# Interface mutations in a minibinder for a carboxymuconolactone decarboxylase-like domain

The starting design is an 86-residue helical minibinder that lies against a largely helical target, a bacterial carboxymuconolactone decarboxylase-like domain-containing protein. All structures are computer models, and every effect on binding is predicted from them rather than measured.

Target sequence: MDVATRELLTFSMLVSLGGCEAQAKGHVAATLRVGNDRAKLIDVLTQLLPFIGYTRPLNGLKVIDDVTGNRENLRTKEIDDAETQTREQRS

Starting design: DDDDEDIDETFRKMDKAAAPIKKFFRKAVRDSSKSGPSPEFLESLVPRYRAFLASKIGKEYSDDSVAVAVQVGLFIIAAELEAEEQ

Here is the predicted structure of the unmutated complex.
């Protein structure tokens, strides 16, 4: 299993477990560095849905959006990382 | 690179296909060895599941994403089947 696929798997397992948004956020960033992209992360989330229902994939989508900046750039995400560390239990 | 609007549609399609997808994975778990799926079994399952998804969802997924979905699906479904044994 190559690094890119391992990162996707780790992200998927963290989303499936739930409550691991800070860790999942780190793996989104890592997976983008090894040649994956937003579309592939979303493809993986979508394929989890039959097994884990809607809630955890939606939480995973929020994590992806926080890293990729759906409407905003990654600069905003860097500032939020400091705050996210202190607000880990927020939804 | 497209709109996020396609995400909702794909989620709905996956939700509609959940029962046949879980049935596919229940069979796959039962076809795998009791010590878990071999690497050869996993390799063979990826193209089969990819084709199954194309048939059910009308969308082709990359082998990387399908391989992840297969591994997660086998893990979760195996746990469900084990819980059914009590």

Binder helix 1 places I7, F11, M14, A18 and I21 along a mostly nonpolar strip that includes target I42, T46, L49, P50, F51 and Y54. Helix 3 sets V68, V72 and F75 against target L8, L9, M13, V44 and L48. Between these surfaces, binder Y61 and S65 meet target Q47, while binder D4, K59 and D64 form salt bridges with target R38, D43 and K40, respectively.

Each variant is built on and compared with the working design, the best one so far. Mutations always refer to the binder.

## 1. F11W and V68F

For F11W with V68F, the predicted outcome is a large loss of affinity. In helix 1, W11 keeps most of the phenylalanine's partners but trades target T46 for L61. In helix 3, F68 trades target L8 for S12. Binder T10, M14 and L53 also lose contacts at target T46 or Q47, suggesting that the added bulk pushes the binder away from the middle of the site.

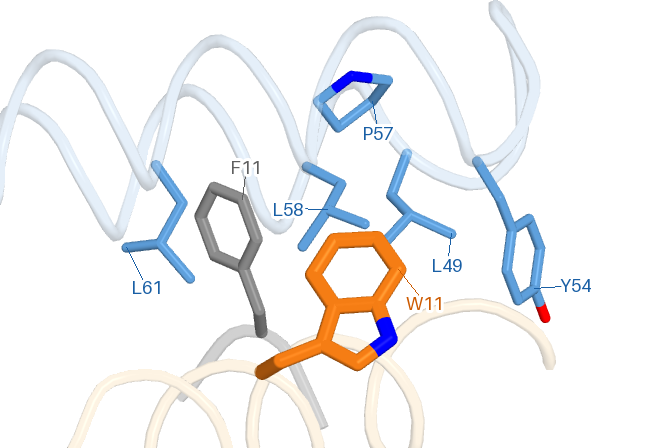
F11W near target L49, Y54, P57, L58 and L61, with the old binder laid onto the new pose (old side chain gray, new one orange, target residues blue). These views use one predicted model apiece and draw its polar contacts as dashes; the discussion ignores those that don't recur across predictions.

## 2. S62Q and D64N

Following S62Q and D64N, the complex is predicted to be much less stable. Loop residue S62 only grazes target K40, whereas D64 in helix 3 forms a salt bridge with it. Removing that negative charge may matter, but the variant has no reliable pose from which to judge.

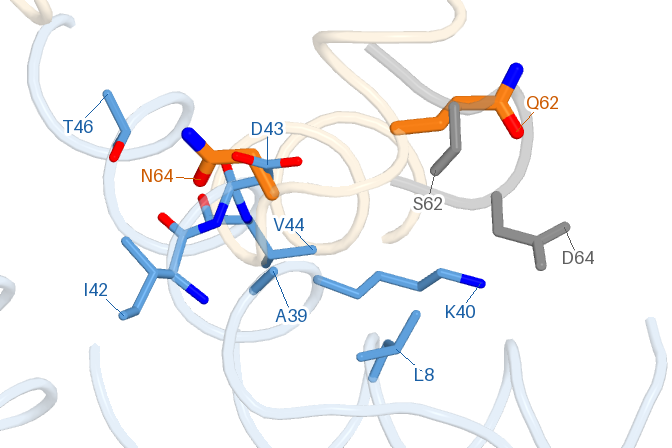
D64N and S62Q near target K40, D43 and V44, with the variant laid onto the earlier pose.

## 3. F11L and G73R

As a variant of the working design, F11L with G73R is predicted to be a much weaker binder. Leucine shrinks the side chain lying among target L49, Y54 and P57. Arginine adds bulk and charge in helix 3, where glycine just brushes target F51. That crowding is a plausible cause, although the model cannot place this variant with confidence.

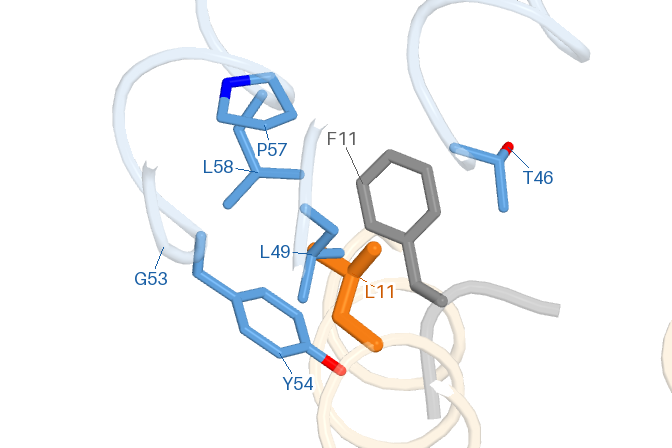
F11L near target T46, L49, Y54, P57 and L58, with the variant laid onto the earlier pose.

## 4. F11V and M14H

The prediction for F11V with M14H is essentially no change in affinity. V11 retains only a marginal contact with target L49, and H14 keeps target T46, L49 and P50 but not Q47. Binder I7 and D15 lose their packing, while V72 gains target M13. The contacts do not explain why so much loss is tolerated, but a ring at position 11 is evidently dispensable in this pairing. The working design is unchanged.

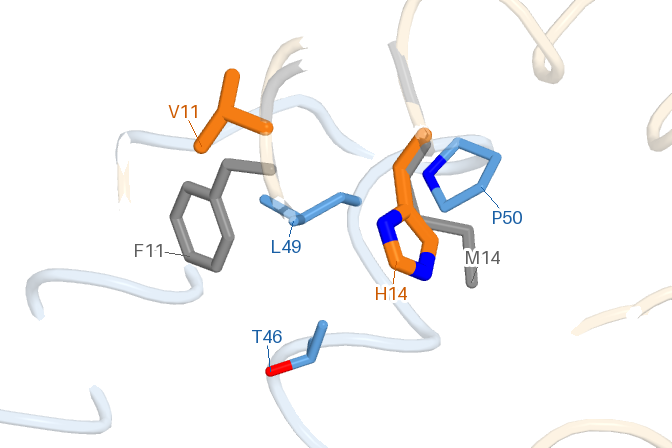
M14H and F11V near target T46, L49 and P50, with the old binder laid onto the new pose.

## 5. S65Y and V72I

With S65Y and V72I in helix 3, the modelled complex is far less stable. Y65 gives up the serine's hydrogen bond to target Q47, instead lying against target D43 and bonding to its backbone. I72 shifts from target L48 to S12. Binder Y49 picks up Q47, but L53 and Y61 leave it and the D64 salt bridge breaks. Tyrosine may be too large for this spot.

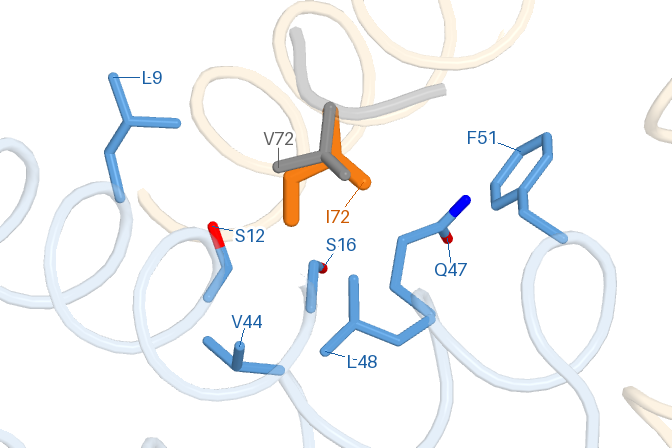
V72I among target L9, S12, V44, Q47 and L48.

## 6. D4L and M14K

The variant carrying D4L and M14K is expected to bind much more weakly. Leucine removes both the salt bridge to target R38 and an unfavorable approach to target D65. K14 hydrogen-bonds to target Q47 and still touches P50, but loses methionine's packing on T46 and L49. A charged group probably suits this mostly nonpolar patch poorly.

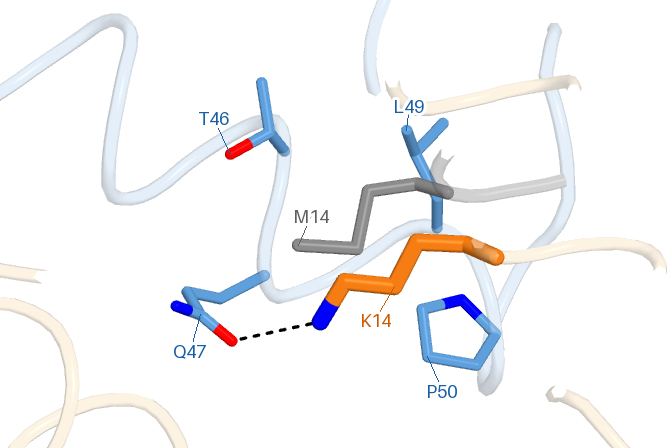
M14K beside target T46, Q47, L49 and P50.

## 7. D15S and V66K

D15S with V66K gives a large predicted loss of affinity. The shorter S15 hardly reaches target Y54, against which the aspartate rests. Position 66 in helix 3 stays marginal to target Q47. Helix 1 appears to slide, with I7, T10 and F11 leaving target I42 or T46 for L61 or K62. Which mutation drives the shift is unclear.

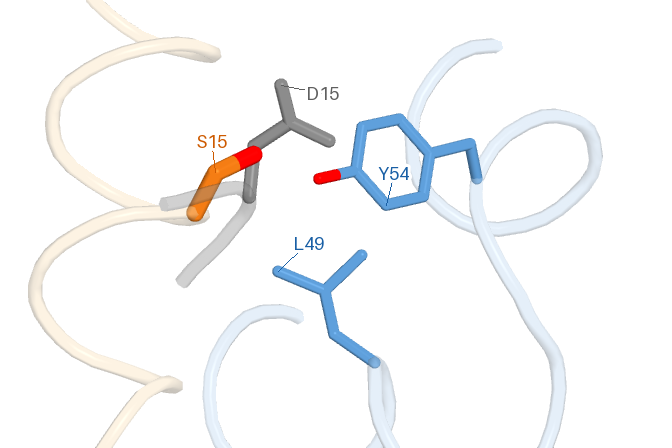
D15S near target L49 and Y54, with the old binder laid onto the new pose.

## 8. Y61I and F75K

After Y61I and F75K, the complex is predicted to be less stable. In the loop, I61 keeps target D43 but no longer reaches Q47. In helix 3, K75 abandons the phenylalanine's contact with target M13. The K59 salt bridge and S65 hydrogen bond also disappear, and new contacts from binder F11, K22 and Y49 apparently fail to compensate for them and the two lost rings.

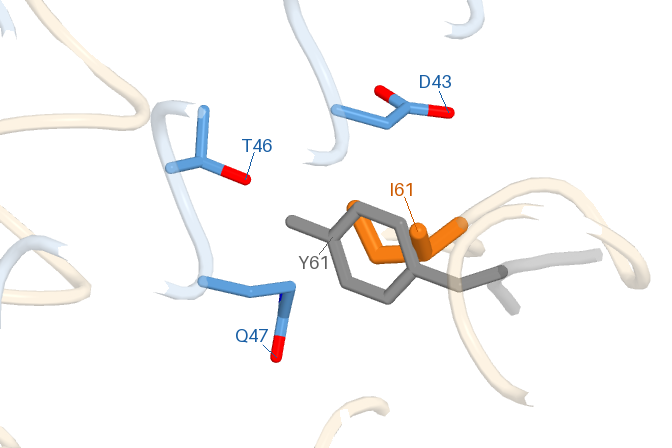
Y61I beside target D43, T46 and Q47.

## 9. T10R and K59Y

Relative to the working design, T10R with K59Y is predicted to be an equally effective binder. Y59 cannot maintain the loop's salt bridge to target D43, but R10 forms one from helix 1. The threonine's contact with target T46 passes to binder Y61. These exchanges plausibly cancel, and neither mutation is kept.

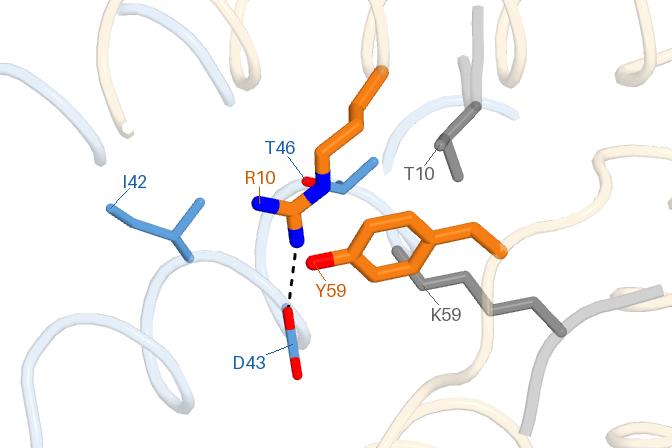
T10R and K59Y near target I42, D43 and T46.

## 10. A18I and S65D

For A18I with S65D, the computed affinity falls sharply. Isoleucine puts a branched side chain where alanine meets target P50. Aspartate replaces the hydrogen-bond partner of target Q47 with a negative charge near target D43. Crowding or repulsion could be responsible, but no trustworthy pose emerges to tell them apart.

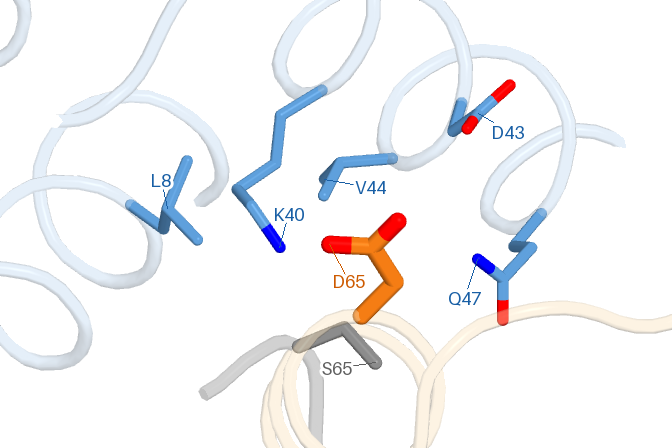
S65D near target K40, D43, V44 and Q47.

## 11. D4N and A18K

Following D4N and A18K, the complex is predicted to be more stable. The neutral N4 gives up the salt bridge to target R38 but also removes the like-charge approach to target D65. K18 rests on target P50, as alanine does. Elsewhere, binder Y61 gains a hydrogen bond to target T46, F11 reaches target L45, and S65 settles against target D43.

Charge relief alone is a doubtful explanation, since D4L also offers it, and the gain may reflect closer seating overall. Both mutations enter the working design.

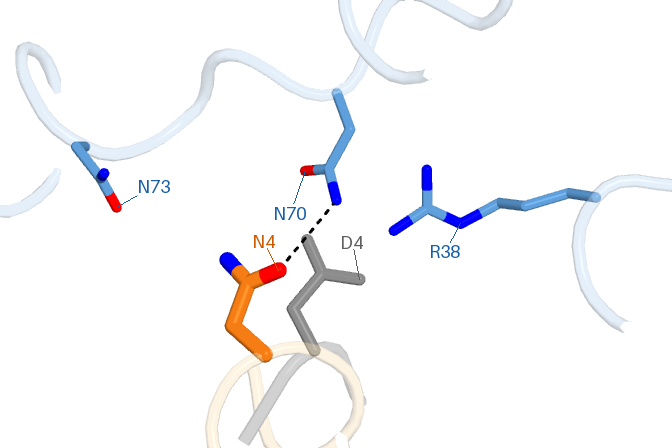
D4N near target R38, N70 and N73.

## 12. K22M and S65N

As a variant of the new working design, K22M with S65N is predicted to be a weaker binder. M22 in helix 1 adds packing on target F51. N65 bonds to the backbone of target K40, but loses the serine's packing on D43, and its link to Q47 now involves backbone. The rearrangement at position 65 may outweigh the added nonpolar contact.

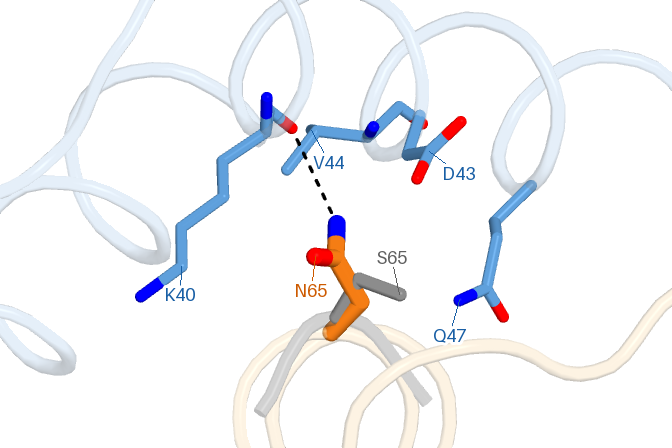
S65N among target K40, D43, V44 and Q47.

## 13. D1S and S65T

The predicted outcome for D1S with S65T is a gain of affinity. The N-terminal residue makes no lasting target contact in either form. T65 preserves the hydrogen bond to target Q47 and the contact with D43, and adds packing on K40 and V44, while binder F11 loses target L45. Threonine's extra methyl group probably fills space without sacrificing the hydroxyl, though D1S may also contribute. Both mutations are carried forward.

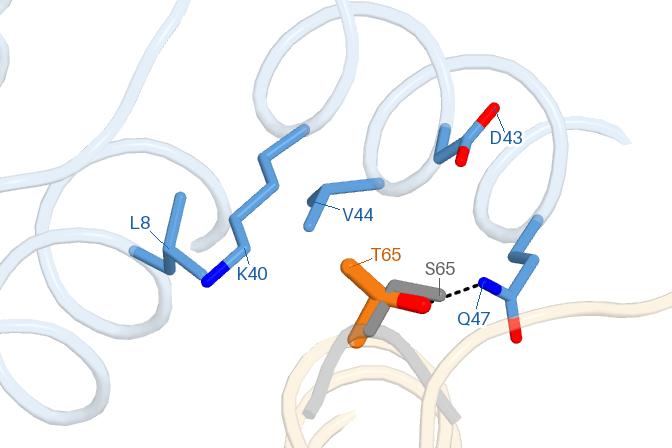
S65T among target L8, K40, D43, V44 and Q47.

## 14. T10R and A69V

With T10R and A69V, the modelled complex is about equally stable. R10 again exchanges packing on target T46 for a salt bridge to D43, while binder K59 loses its own, so the bridge seems merely to move. V69 in helix 3 meets target Q47 just as alanine does, and binder Y61 loses its hydrogen bond. Neither mutation is adopted.

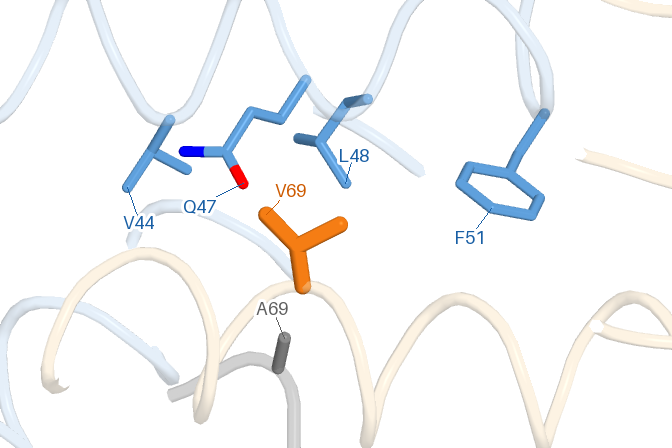
A69V near target V44, Q47, L48 and F51.

## 15. D3E and K22R

The D3E and K22R variant is expected to bind about as well as the working design. Both longer side chains turn glancing contacts into polar ones: E3 forms a salt bridge with target R38, and R22 bonds to the backbone of target P50. Binder M14, L53 and K59 lose contacts nearer the center, which may offset these peripheral gains. The working design stands.

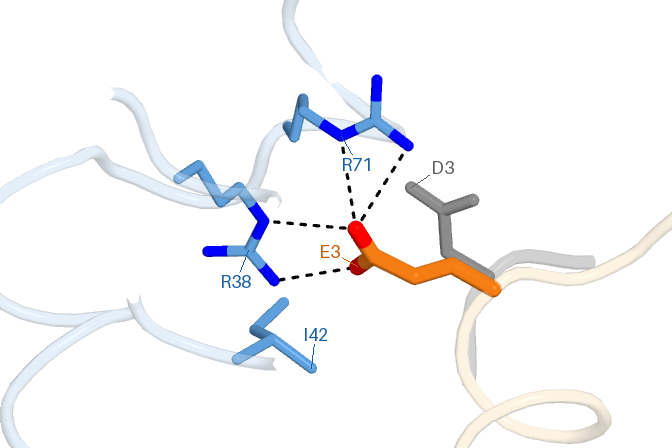
D3E near target R38, I42 and R71.

## 16. M14A and K18A

M14A with K18A leaves the predicted affinity about the same. A14 still touches target L49 and P50 but not T46 or Q47, and the restored A18 stays on P50. Binder Y49 gains contacts with target Q47 and F51, while Y61, D64 and T65 each lose some. Neither long side chain seems essential when both are trimmed together, but the variant is not carried forward.

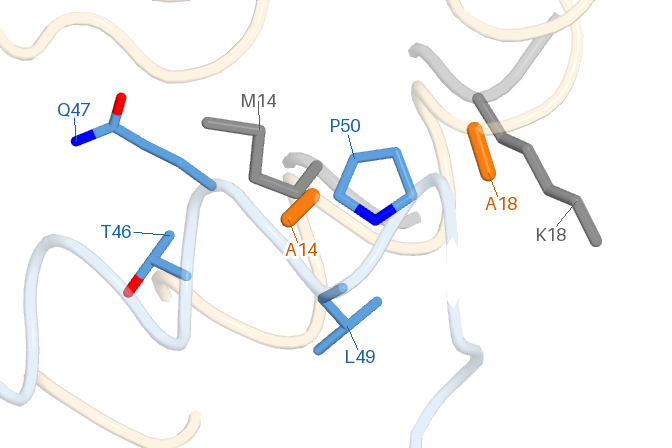
M14A and K18A beside target T46, Q47, L49 and P50.

## 17. Y61K and I76A

After Y61K and I76A, the complex is predicted to be less stable. K61 forms a salt bridge with target D43 as binder K59 loses its own, and the tyrosine's contacts with target T46 and Q47 vanish. A76 in helix 3 still touches target F51, with less surface to offer. A relocated salt bridge probably cannot replace the ring and its hydroxyl.

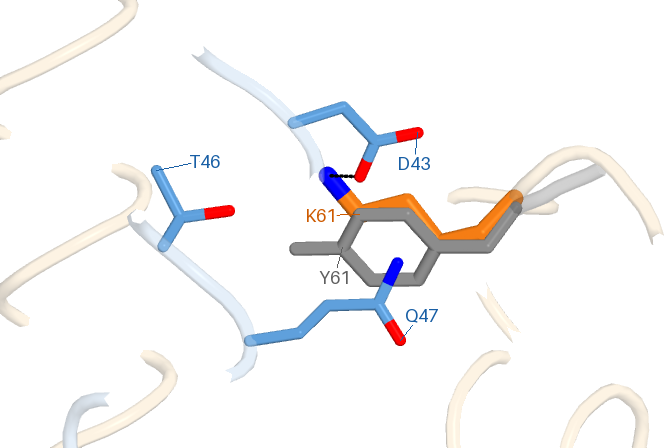
Y61K beside target D43, T46 and Q47.

## 18. F11Y and Y61Q

Compared with the working design, F11Y with Y61Q is predicted to be a far weaker binder. Y11 keeps target L49 and Y54 but loses T46, P57 and L58, perhaps because its hydroxyl fits poorly among nonpolar side chains. Q61 scarcely reaches target Q47 and loses D43 and T46. Binder I7 and M14 also shed contacts, suggesting that helix 1 is displaced.

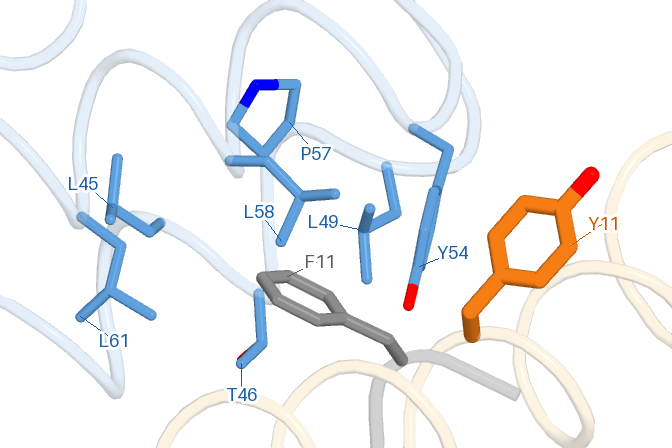
F11Y among target T46, L49, Y54, P57 and L58.

## Final design

The best design is variant 13, which carries D1S, D4N, A18K and S65T. It is predicted to bind far better than the starting design, and its interface is modelled with confidence.

Final sequence: SDDNEDIDETFRKMDKAKAPIKKFFRKAVRDSSKSGPSPEFLESLVPRYRAFLASKIGKEYSDDTVAVAVQVGLFIIAAELEAEEQ

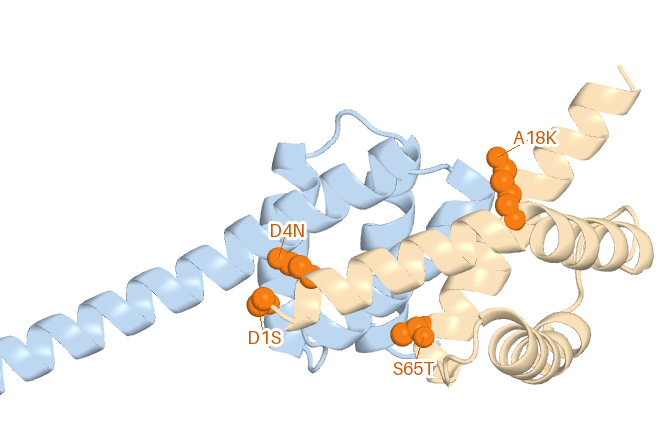
The final complex, with the target pale blue, the binder pale orange and the side chains that differ from the start as orange spheres.

## What the target wants from a binder

Because every mutation is tested with a partner, single-position preferences remain inferences. The predictions favor nonpolar packing on both sides of a polar center. Binder I7, F11, M14 and I21 cover the strip from target I42 to L61, V68, V72 and F75 cover the surface around target L9, M13 and L48, and F25, I76 and I77 gather on target F51.

At the center, the models favor tyrosine at binder position 61, spanning target D43, T46 and Q47, and a small hydroxyl side chain at 65, preferably threonine. Every variant that replaces Y61, or puts tyrosine, aspartate or asparagine at 65, is predicted to be weaker. The favored designs also keep an acid at 64 for target K40 and a basic partner for target D43, supplied from position 59 or 10.

Positions 11 and 14 can accept smaller residues in some pairings, and neutral, polar N4 is compatible with improved predicted binding. The predictions argue against larger rings at 11 and 68, lysine at 14 or 75, and arginine at 73. Extra salt bridges and peripheral hydrogen bonds bring no predicted benefit when they cost contacts around target D43, T46 and Q47.